# Minibinder design against a GntR family transcriptional regulator from Actinomycetes

Target sequence: MARSTLYQLVASELRRTIYSGALGPGDQLPTEAELMLSHQVSRNTVRLALGELVNEGLVTRTPRRGTVVRERRPLLIHPQRELRPQPEETREAFAWAVSQEGRAPSQEIEVSIVHPVEEIASRLELPDEELAVVRRRLRFVDGQPYNTNDSYFPLALVADSEIARPGDITRGANRVLEELGHPQVRVVDDIWARMPTSSETERLQLQSGTPVVVYVRVGYDESDTPVRVAVSVLPADKHLIRYELESR

Starting binder: MKVELTETEDGYYELFQDYEGLNEELLKATVKLLIKLAKKYPKAKDIIKQAIIIIVEYYIEYVQ

Computed backbone of the complex, before any changes:
């Protein structure tokens, strides 16, 4: 009994064209006028069809090229590499990964003292009212916002270190934790997806219909004490998470 | 040089800090401001006390 509306039929035709590869990433869709003519439909019908494809994340509107098939140039994330030694000229993992792809990394970093929200406090196993330091990063690739990474540390653990102070730590916070006697020897990664918040959409300049991957890592020291919770928000169209696991 | 106290949606506080250009005059002004904020916002007192300790230790170690 349910029938497809006219705009749903137009959207289905365009979706098939994209999935077949006849319109590939970065290609322009036909203009609204061209779609009106080819499908014999009104402009409002075309706009509804394109809106559906935008909401599904298959296309994006651009100021100069109209509607284009969404580009997929994911940055490769290797969670296991963060546990191994860095080269002597220390680069944090994001900057290294971006540079290996021949692209220009940058970041904005802010450091705050916080009462952590319950989810963070629970993951750090902090007693009530204990404070944390958060190092909040907005990361860029070739000047475009790419992801956020917020790292929380128990204040009591890091108060006398560079972690609690403003500014970047060139050798990385993990090295500072090692120097404090708290090397991360075990991690737990929780990875899931959701739609972004309004704040995330604005900060990351996300197109409509772009989901995010939330990647939370808890690092534990040799005493099995949590010493860092890192929360990453990764636009799903820009990141690939790769694990390379060996069987016994 | 900037310090900023903000209230979160759940009624707690966060204190952002940036020490660029820190000198003795800025340190004095910043600590004075932080003391005023601690009196005005008693729930932020513990955060502000830690911020004062950290900026003073930073100044001693890295500015002089």
């Amino acid at each position: 009994m349910a029938r497809s509306t006219l705009y749903q039929l137009v959207a289905s035709e365009l979706r098939r064209t994209i999935y077949s590869g006849a319109l590939g990433p970065g290609d322009q869709l036909p203009t609204e006028a061209e779609l009106m003519l080819s499908h014999q439909v009104s402009r409002n019908t075309v706009r509804l069809a394109l809106g559906e494809l935008v909401n599904e994340g298959l296309v994006t509107r651009t100021p100069r090229r109209g509607t284009v098939v969404r580009e997929r140039r994911p940055l490769l994330i290797h969670p296991q590499r963060e546990l191994r030694p860095q080269p002597e000229e220390t680069r944090e993992a994001f900057a290294w990964a971006v540079s290996q792809e021949g692209r220009a990394p940058s970041q904005e970093i802010e450091v705050s003292i916080v009462h952590p929200v319950e989810e963070i406090a629970s993951r750090l196993e902090l007693p009530d009212e204990e404070l944390a330091v958060v190092r909040r990063r907005l990361r860029f690739v070739d000047g475009q916002p790419y992801n956020t990474n917020d790292s929380y540390f128990p204040l009591a653990l890091v108060a006398d270190s560079e972690i609690a102070r403003p500014g970047d730590i060139t050798r990385g916070a993990n090295r500072v934790l090692e120097e404090l006697g708290h090397p991360q020897v075990r991690v737990v990664d929780d990875i899931w997806a959701r739609m972004p918040t309004s704040s995330e959409t604005e900060r990351l300049q996300l197109q409509s219909g772009t989901p995010v991957v939330v990647y939370v890592r808890v690092g534990y020291d040799e005493s099995d004490t949590p010493v860092r919770v890192a929360v990453s928000v990764l636009p799903a169209d820009k990141h690939l998470i790769r694990y390379e696991l060996e069987s016994r | 040089m900037k310090v900023e106290l903000t209230e979160t949606e759940d009624g707690y506080y966060e204190l952002f800090q940036d020490y660029e250009g820190l000198n003795e005059e800025l340190l004095k002004a910043t600590v004075k401001l932080l003391i005023k904020l601690a009196k005005k916002y008693p729930k932020a007192k513990d955060i502000i006390k830690q911020a004062i300790i950290i900026i003073v230790e930073y100044y001693i170690e890295y500015v002089q």

All structures were computed, and each gain, loss or tie in binding was predicted rather than measured.

## Y12G

With Y12G, predicted binding was far better than for the starting binder. Tyr12, on the binder's second strand, had packed against target His115, which glycine only grazed. Neighboring Tyr13 now packed on His115 and hydrogen-bonded to it through the backbone. Removing the bulky ring probably let the strand settle closer to the target. This design became the baseline.

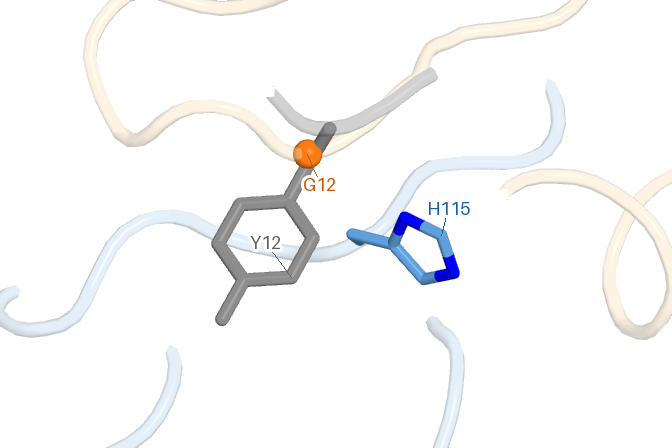
Y12G beside target His115, with the old side chain in gray, the new one in orange and target residues in blue. Dashes in these pictures mark polar contacts in a single prediction; only those that persist from model to model count as bonds in the text.

## I47M/Y62M

Following I47M/Y62M, the modeled complex was more stable, and both mutations were kept. In the binder's second helix, Met47 covered the same target patch as isoleucine: Ile113, Val114, His115 and Leu131. Flexible methionine may fit this largely nonpolar surface better, though it was not tested alone. Position 62 lost its hydrogen bond and packing with target Arg165, which gained a salt bridge to binder Glu61. Binder Asp46 lost its hold on His115 and Leu131.

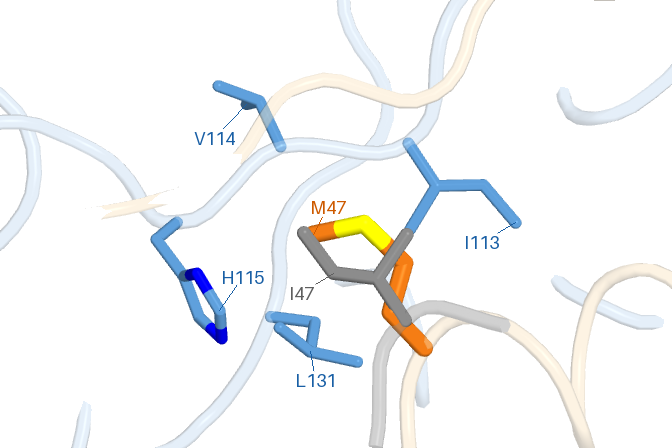
I47M with target Ile113, Val114, His115 and Leu131.

## Y13F/Q17M/Y19F

Binding after Y13F/Q17M/Y19F was predicted to improve, so all three joined the baseline. Binder Phe13 and the loop residue Phe19 preserved the tyrosines' contacts with target His115 and Pro166, respectively. Met17 kept the backbone hydrogen bond to target Val111 and added packing on Ile113, while binder Tyr58 stopped packing on Arg165. Together, the less polar side chains may have been easier to bury.

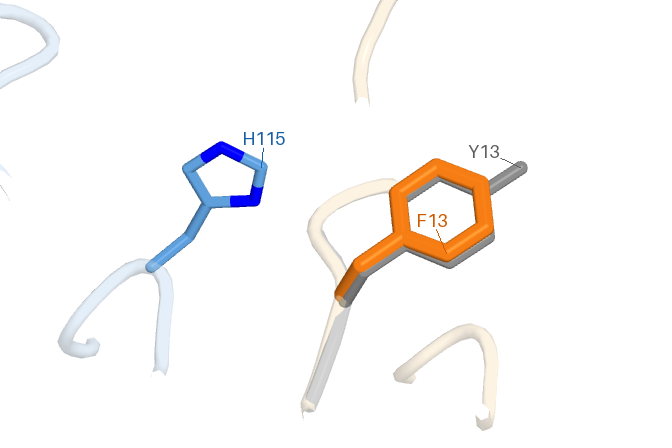
Y13F next to target His115.

## E57K

The effect of E57K on computed binding was negligible, and the baseline stayed as it was. Glu57, in the binder's second helix, had sat near the like charge of target Asp160, and lysine formed a salt bridge there instead. Competition from water may have limited the value of this pair.

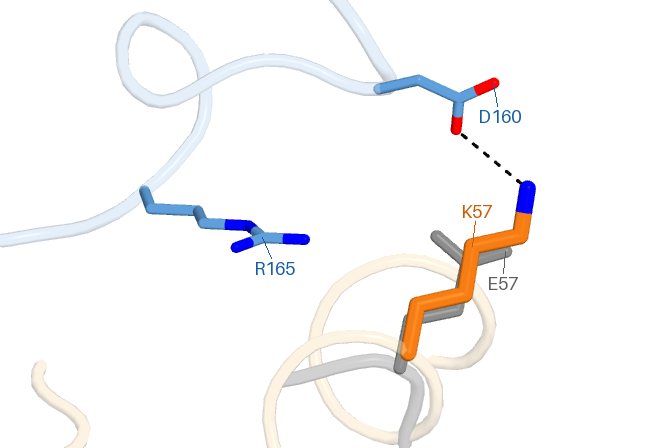
E57K with target Asp160 and Arg165.

## Q50L

Carrying Q50L, the binder was greatly impaired in predicted binding, and the mutation was dropped. Glutamine and leucine both packed on target Leu155 from the second helix, so the contacts did not explain the loss.

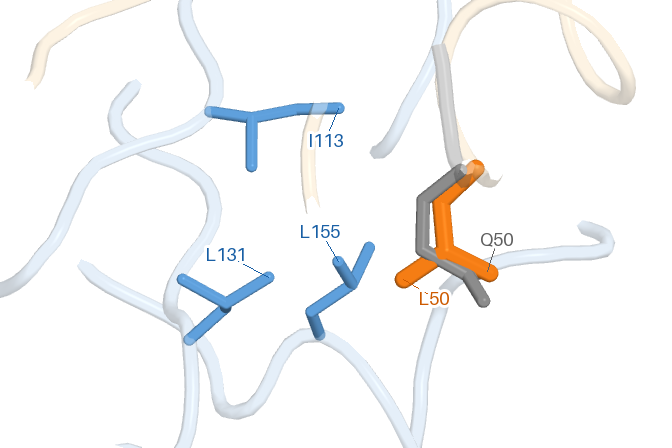
Q50L among target Ile113, Leu131 and Leu155.

## L15E/F16Q

When L15E/F16Q was modeled, the complex was severely destabilized, with no reliable binding pose. In the baseline's second strand, Leu15 made a backbone hydrogen bond to target Ile113, and Phe16 packed on Glu110. Glutamate can make the same backbone bond, so lost nonpolar packing at either position was a likelier cause. Neither mutation was kept.

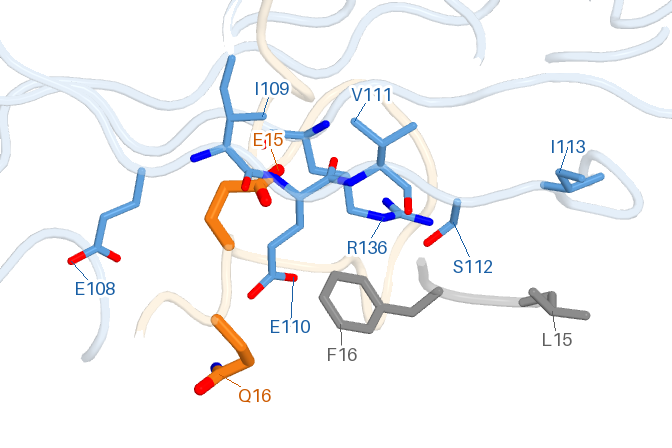
L15E/F16Q laid onto the baseline pose, beside the target stretch from Glu108 to Ile113 and Arg136.

## F13Y/M17Q/Q50N

With F13Y/M17Q/Q50N, binding was expected to be poorer, and the baseline stood. Binder Tyr13 retained the contacts with target His115, Asn50 still packed on Leu155, and Tyr58 returned to Arg165. Gln17 held its backbone bond to Val111 but lost the packing on Ile113. That fitted a preference for methionine at 17, although the other mutations could have contributed.

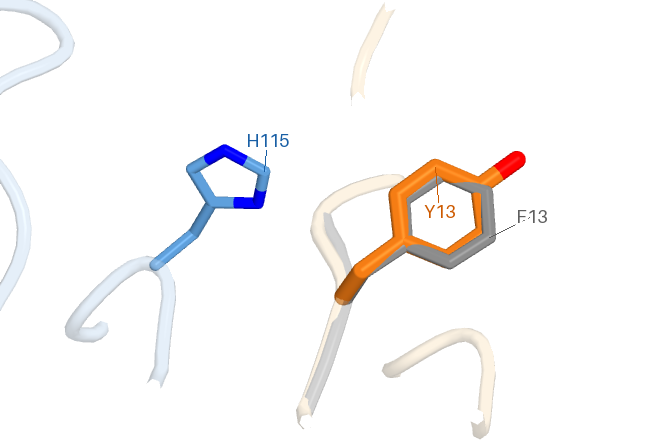
F13Y beside target His115.

## E14Q/L15Q

Following E14Q/L15Q, the predicted complex was much less stable and could not be placed with confidence, so the pair was discarded. Baseline Glu14, on the second strand, packed on target Ser112 and Val114, hydrogen-bonded to Ser112 and formed a salt bridge with Arg136. This design removed both that charge and the hydrophobic side chain of Leu15, leaving the cause open.

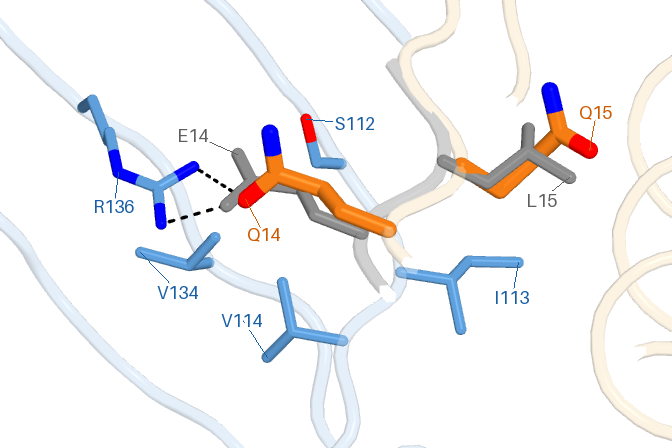
E14Q/L15Q with target Ser112, Ile113, Val114, Val134 and Arg136.

## F19M

Predicted binding after F19M was reduced, and Phe19 was retained. Methionine still reached target Pro166 from the binder's loop. Aromatic rings stack well against proline, and a flexible chain probably offered a poorer surface.

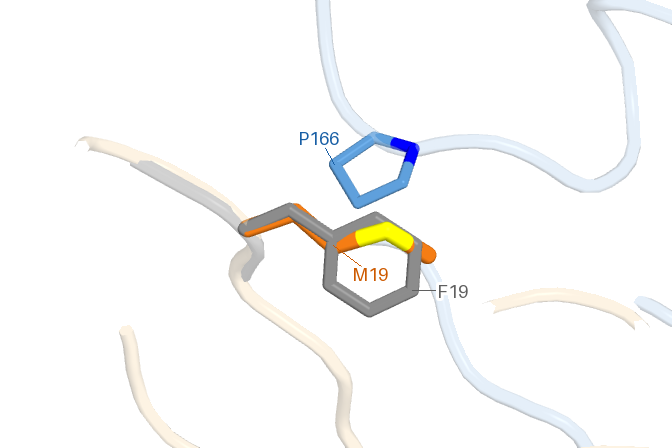
F19M against target Pro166.

## L15S/A44S

The effect of L15S/A44S was a steep fall in computed binding, with no dependable pose, and neither mutation was adopted. Ala44, in the binder's second helix, had scarcely reached target His115. Suspicion therefore fell on losing Leu15, whose side chain may support the strand that pairs with target Ile113.

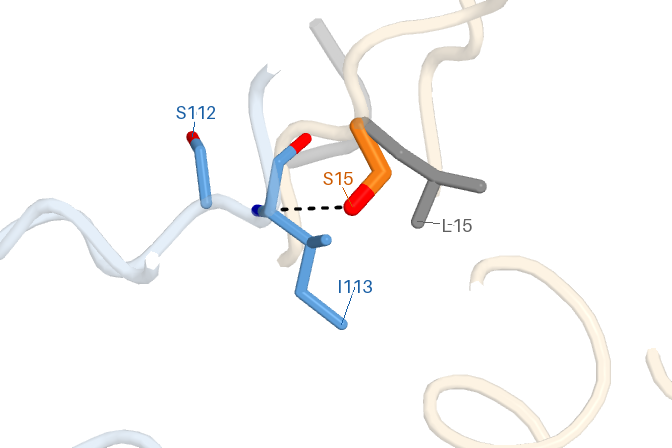
L15S near target Ser112 and Ile113.

## E14Q

Carrying E14Q alone, the binder was about unchanged in predicted binding, and the baseline kept Glu14. Glutamine still packed on target Ser112 and Val114, lost the hydrogen bond to Ser112, and replaced the Arg136 salt bridge with a hydrogen bond. The charge thus appeared dispensable, pointing to L15Q as the main problem in E14Q/L15Q.

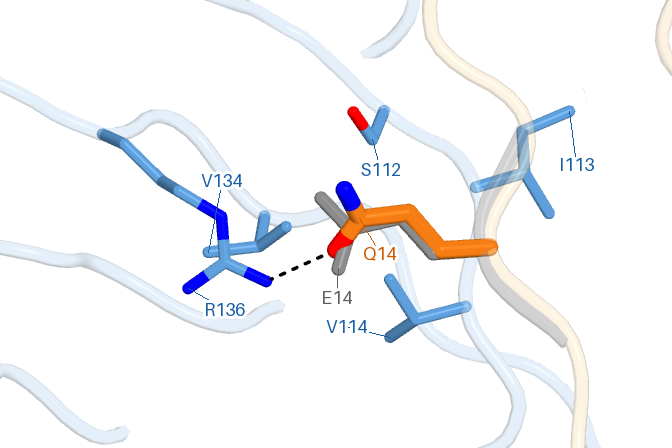
E14Q with target Ser112, Ile113, Val114, Val134 and Arg136.

## E14D/D18I/E61L

When E14D/D18I/E61L was modeled, the complex was strongly destabilized and its pose uncertain, so the design was set aside. Binder Asp14 may have been too short to span target Ser112, Val114 and Arg136 as glutamate and glutamine did. Leu61 could not form a salt bridge with Arg165, while Asp18, on the second strand, had only brushed Pro166. The effects could not be separated.

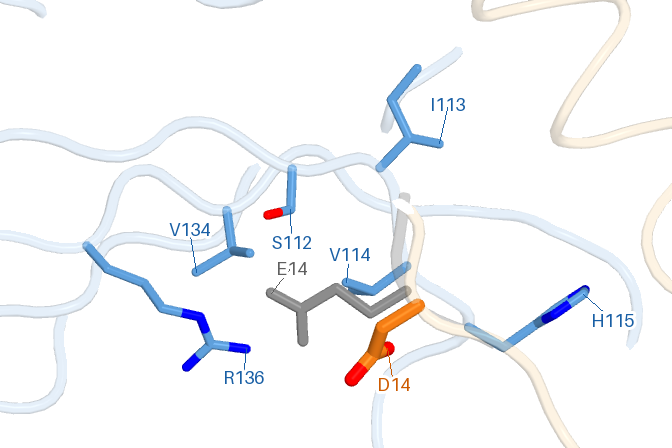
E14D with target Ser112 through His115, Val134 and Arg136.

## F13I/Y58D/E61Q

With F13I/Y58D/E61Q, binding was likely to be far poorer, and the baseline remained. Binder Ile13 lost the packing and backbone hydrogen bonds with target His115, suggesting that an aromatic ring helped seat this end of the strand. On the second helix, Asp58 gained a salt bridge to target Arg165 and Gln61 kept only a hydrogen bond to it.

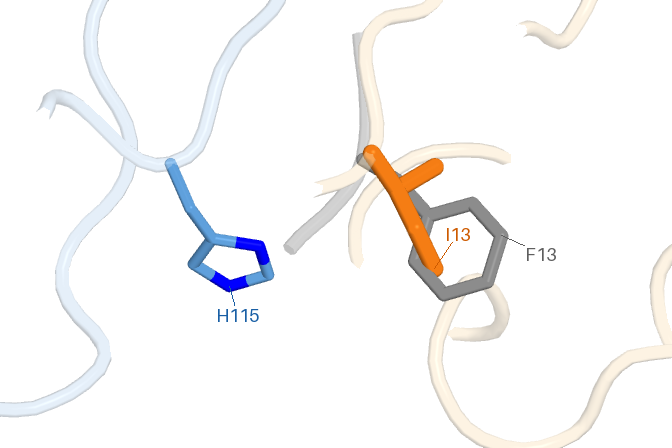
F13I next to target His115.

## F13K/F16H/K43R

Following F13K/F16H/K43R, the computed complex was far less stable, and none of the mutations was retained. Binder Lys13, like isoleucine, gave up the packing and backbone bonds with target His115. His16 still packed on Glu110, and position 43 in the second helix remained marginal to His115. The missing ring at 13 was again the likeliest cause.

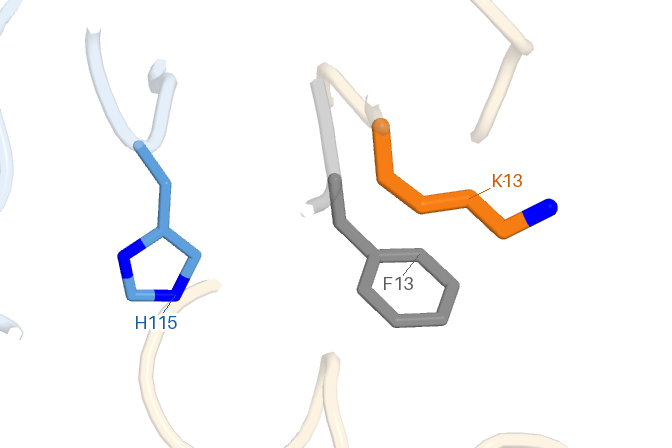
F13K beside target His115.

## M17V/E61I

Binding after M17V/E61I was predicted to drop sharply, with no trustworthy pose, and the pair was rejected. Short, branched valine may not have reached target Ile113 as binder Met17 did, and Ile61 had no charge to pair with Arg165. Either could have been responsible.

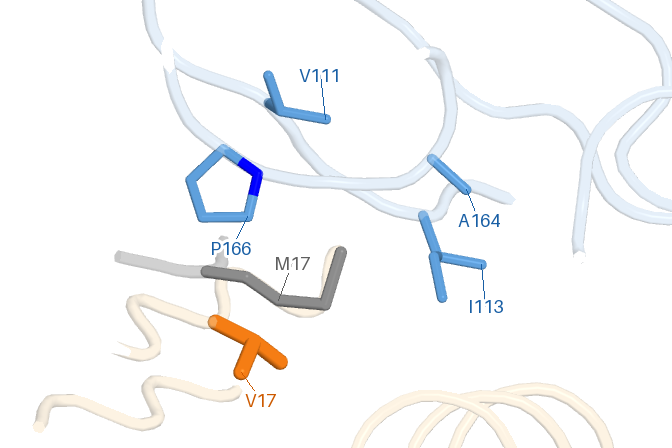
M17V with target Val111, Ile113, Ala164 and Pro166.

## L15M/F16T

The effect of L15M/F16T on predicted binding was unfavorable, so the baseline was unchanged. Binder Met15 kept the backbone bond to target Ile113, and Thr16 packed on Glu110 and added a hydrogen bond to Ser112. However, Phe13 lost its packing on His115 and Glu14 its bond to Ser112, suggesting that the strand had shifted. Unlike the designs with polar residues at 15, this one held a pose.

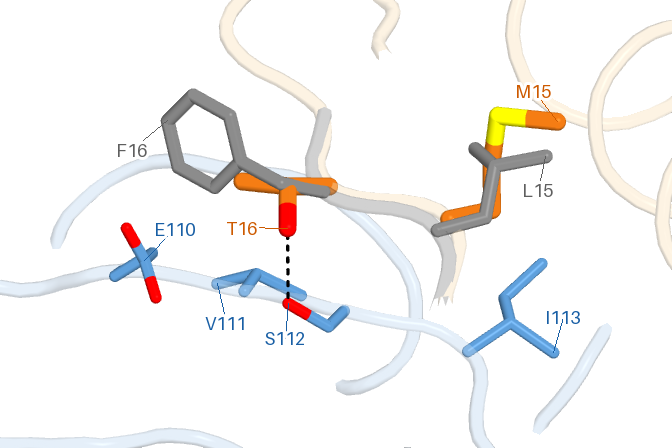
L15M/F16T along target Glu110, Val111, Ser112 and Ile113.

## D10N/D46K/E57K

Carrying D10N/D46K/E57K, the binder was improved in predicted binding and became the baseline. In the second helix, Lys46 formed a salt bridge with target Glu130 and packed on Leu131, which aspartate had hardly reached. Lys57 paired with Asp160, and Tyr58 packed on Arg165 again. The loop residue Asn10 only skimmed Pro116 and Val117. Since E57K alone had made little difference, the gain probably came from Lys46 or from the combined removal of negative charge.

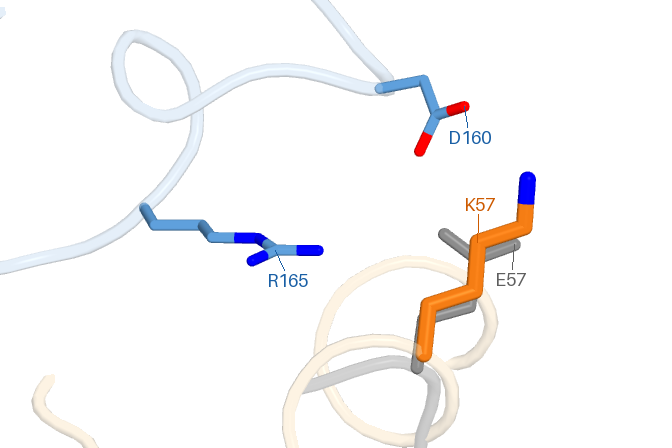
E57K, from D10N/D46K/E57K, with target Asp160 and Arg165.

## The best design and what the target wants

The D10N/D46K/E57K design was the best overall, with a confidently modeled interface and far better predicted binding than the start. It carried D10N/Y12G/Y13F/Q17M/Y19F/D46K/I47M/E57K/Y62M.

Final binder: MKVELTETENGGFELFMDFEGLNEELLKATVKLLIKLAKKYPKAKKMIKQAIIIIVKYYIEMVQ

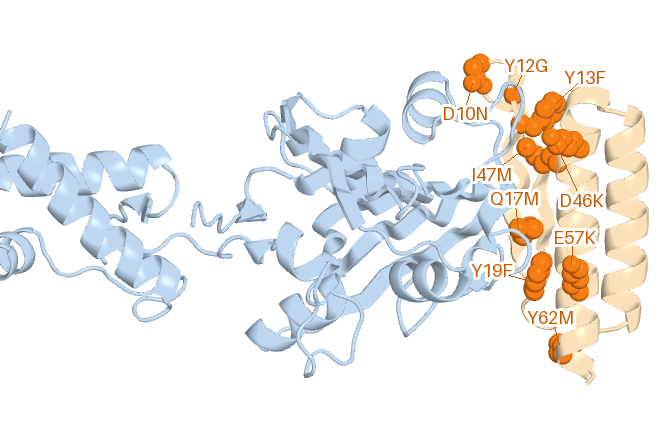
The whole final complex, with the target in pale blue, the binder in pale orange and side chains that differ from the start as orange spheres.

The predictions favored a binder strand whose backbone at positions 13, 15 and 17 paired with target His115, Ile113 and Val111. Along it, they preferred glycine to tyrosine at 12, an aromatic ring at 13, glutamate or glutamine at 14, leucine at 15 and methionine at 17. Phenylalanine suited 16 against Glu110 and 19 against Pro166.

On the binder's second helix, they favored Met47 on the patch around target Ile113 and Leu131, and Gln50 on Leu155. Complementary charges completed the interface: Lys46 with Glu130, Lys57 with Asp160, and Glu61, alongside Tyr58, with Arg165. Many of these preferences rested on mutations made together.

The predictions argued against leucine at 50 and methionine at 19 and, from combined mutations, against polar residues at 15, nonaromatic ones at 13 and hydrophobic ones at 61. New salt bridges or hydrogen bonds did not make up for a disturbed strand pairing.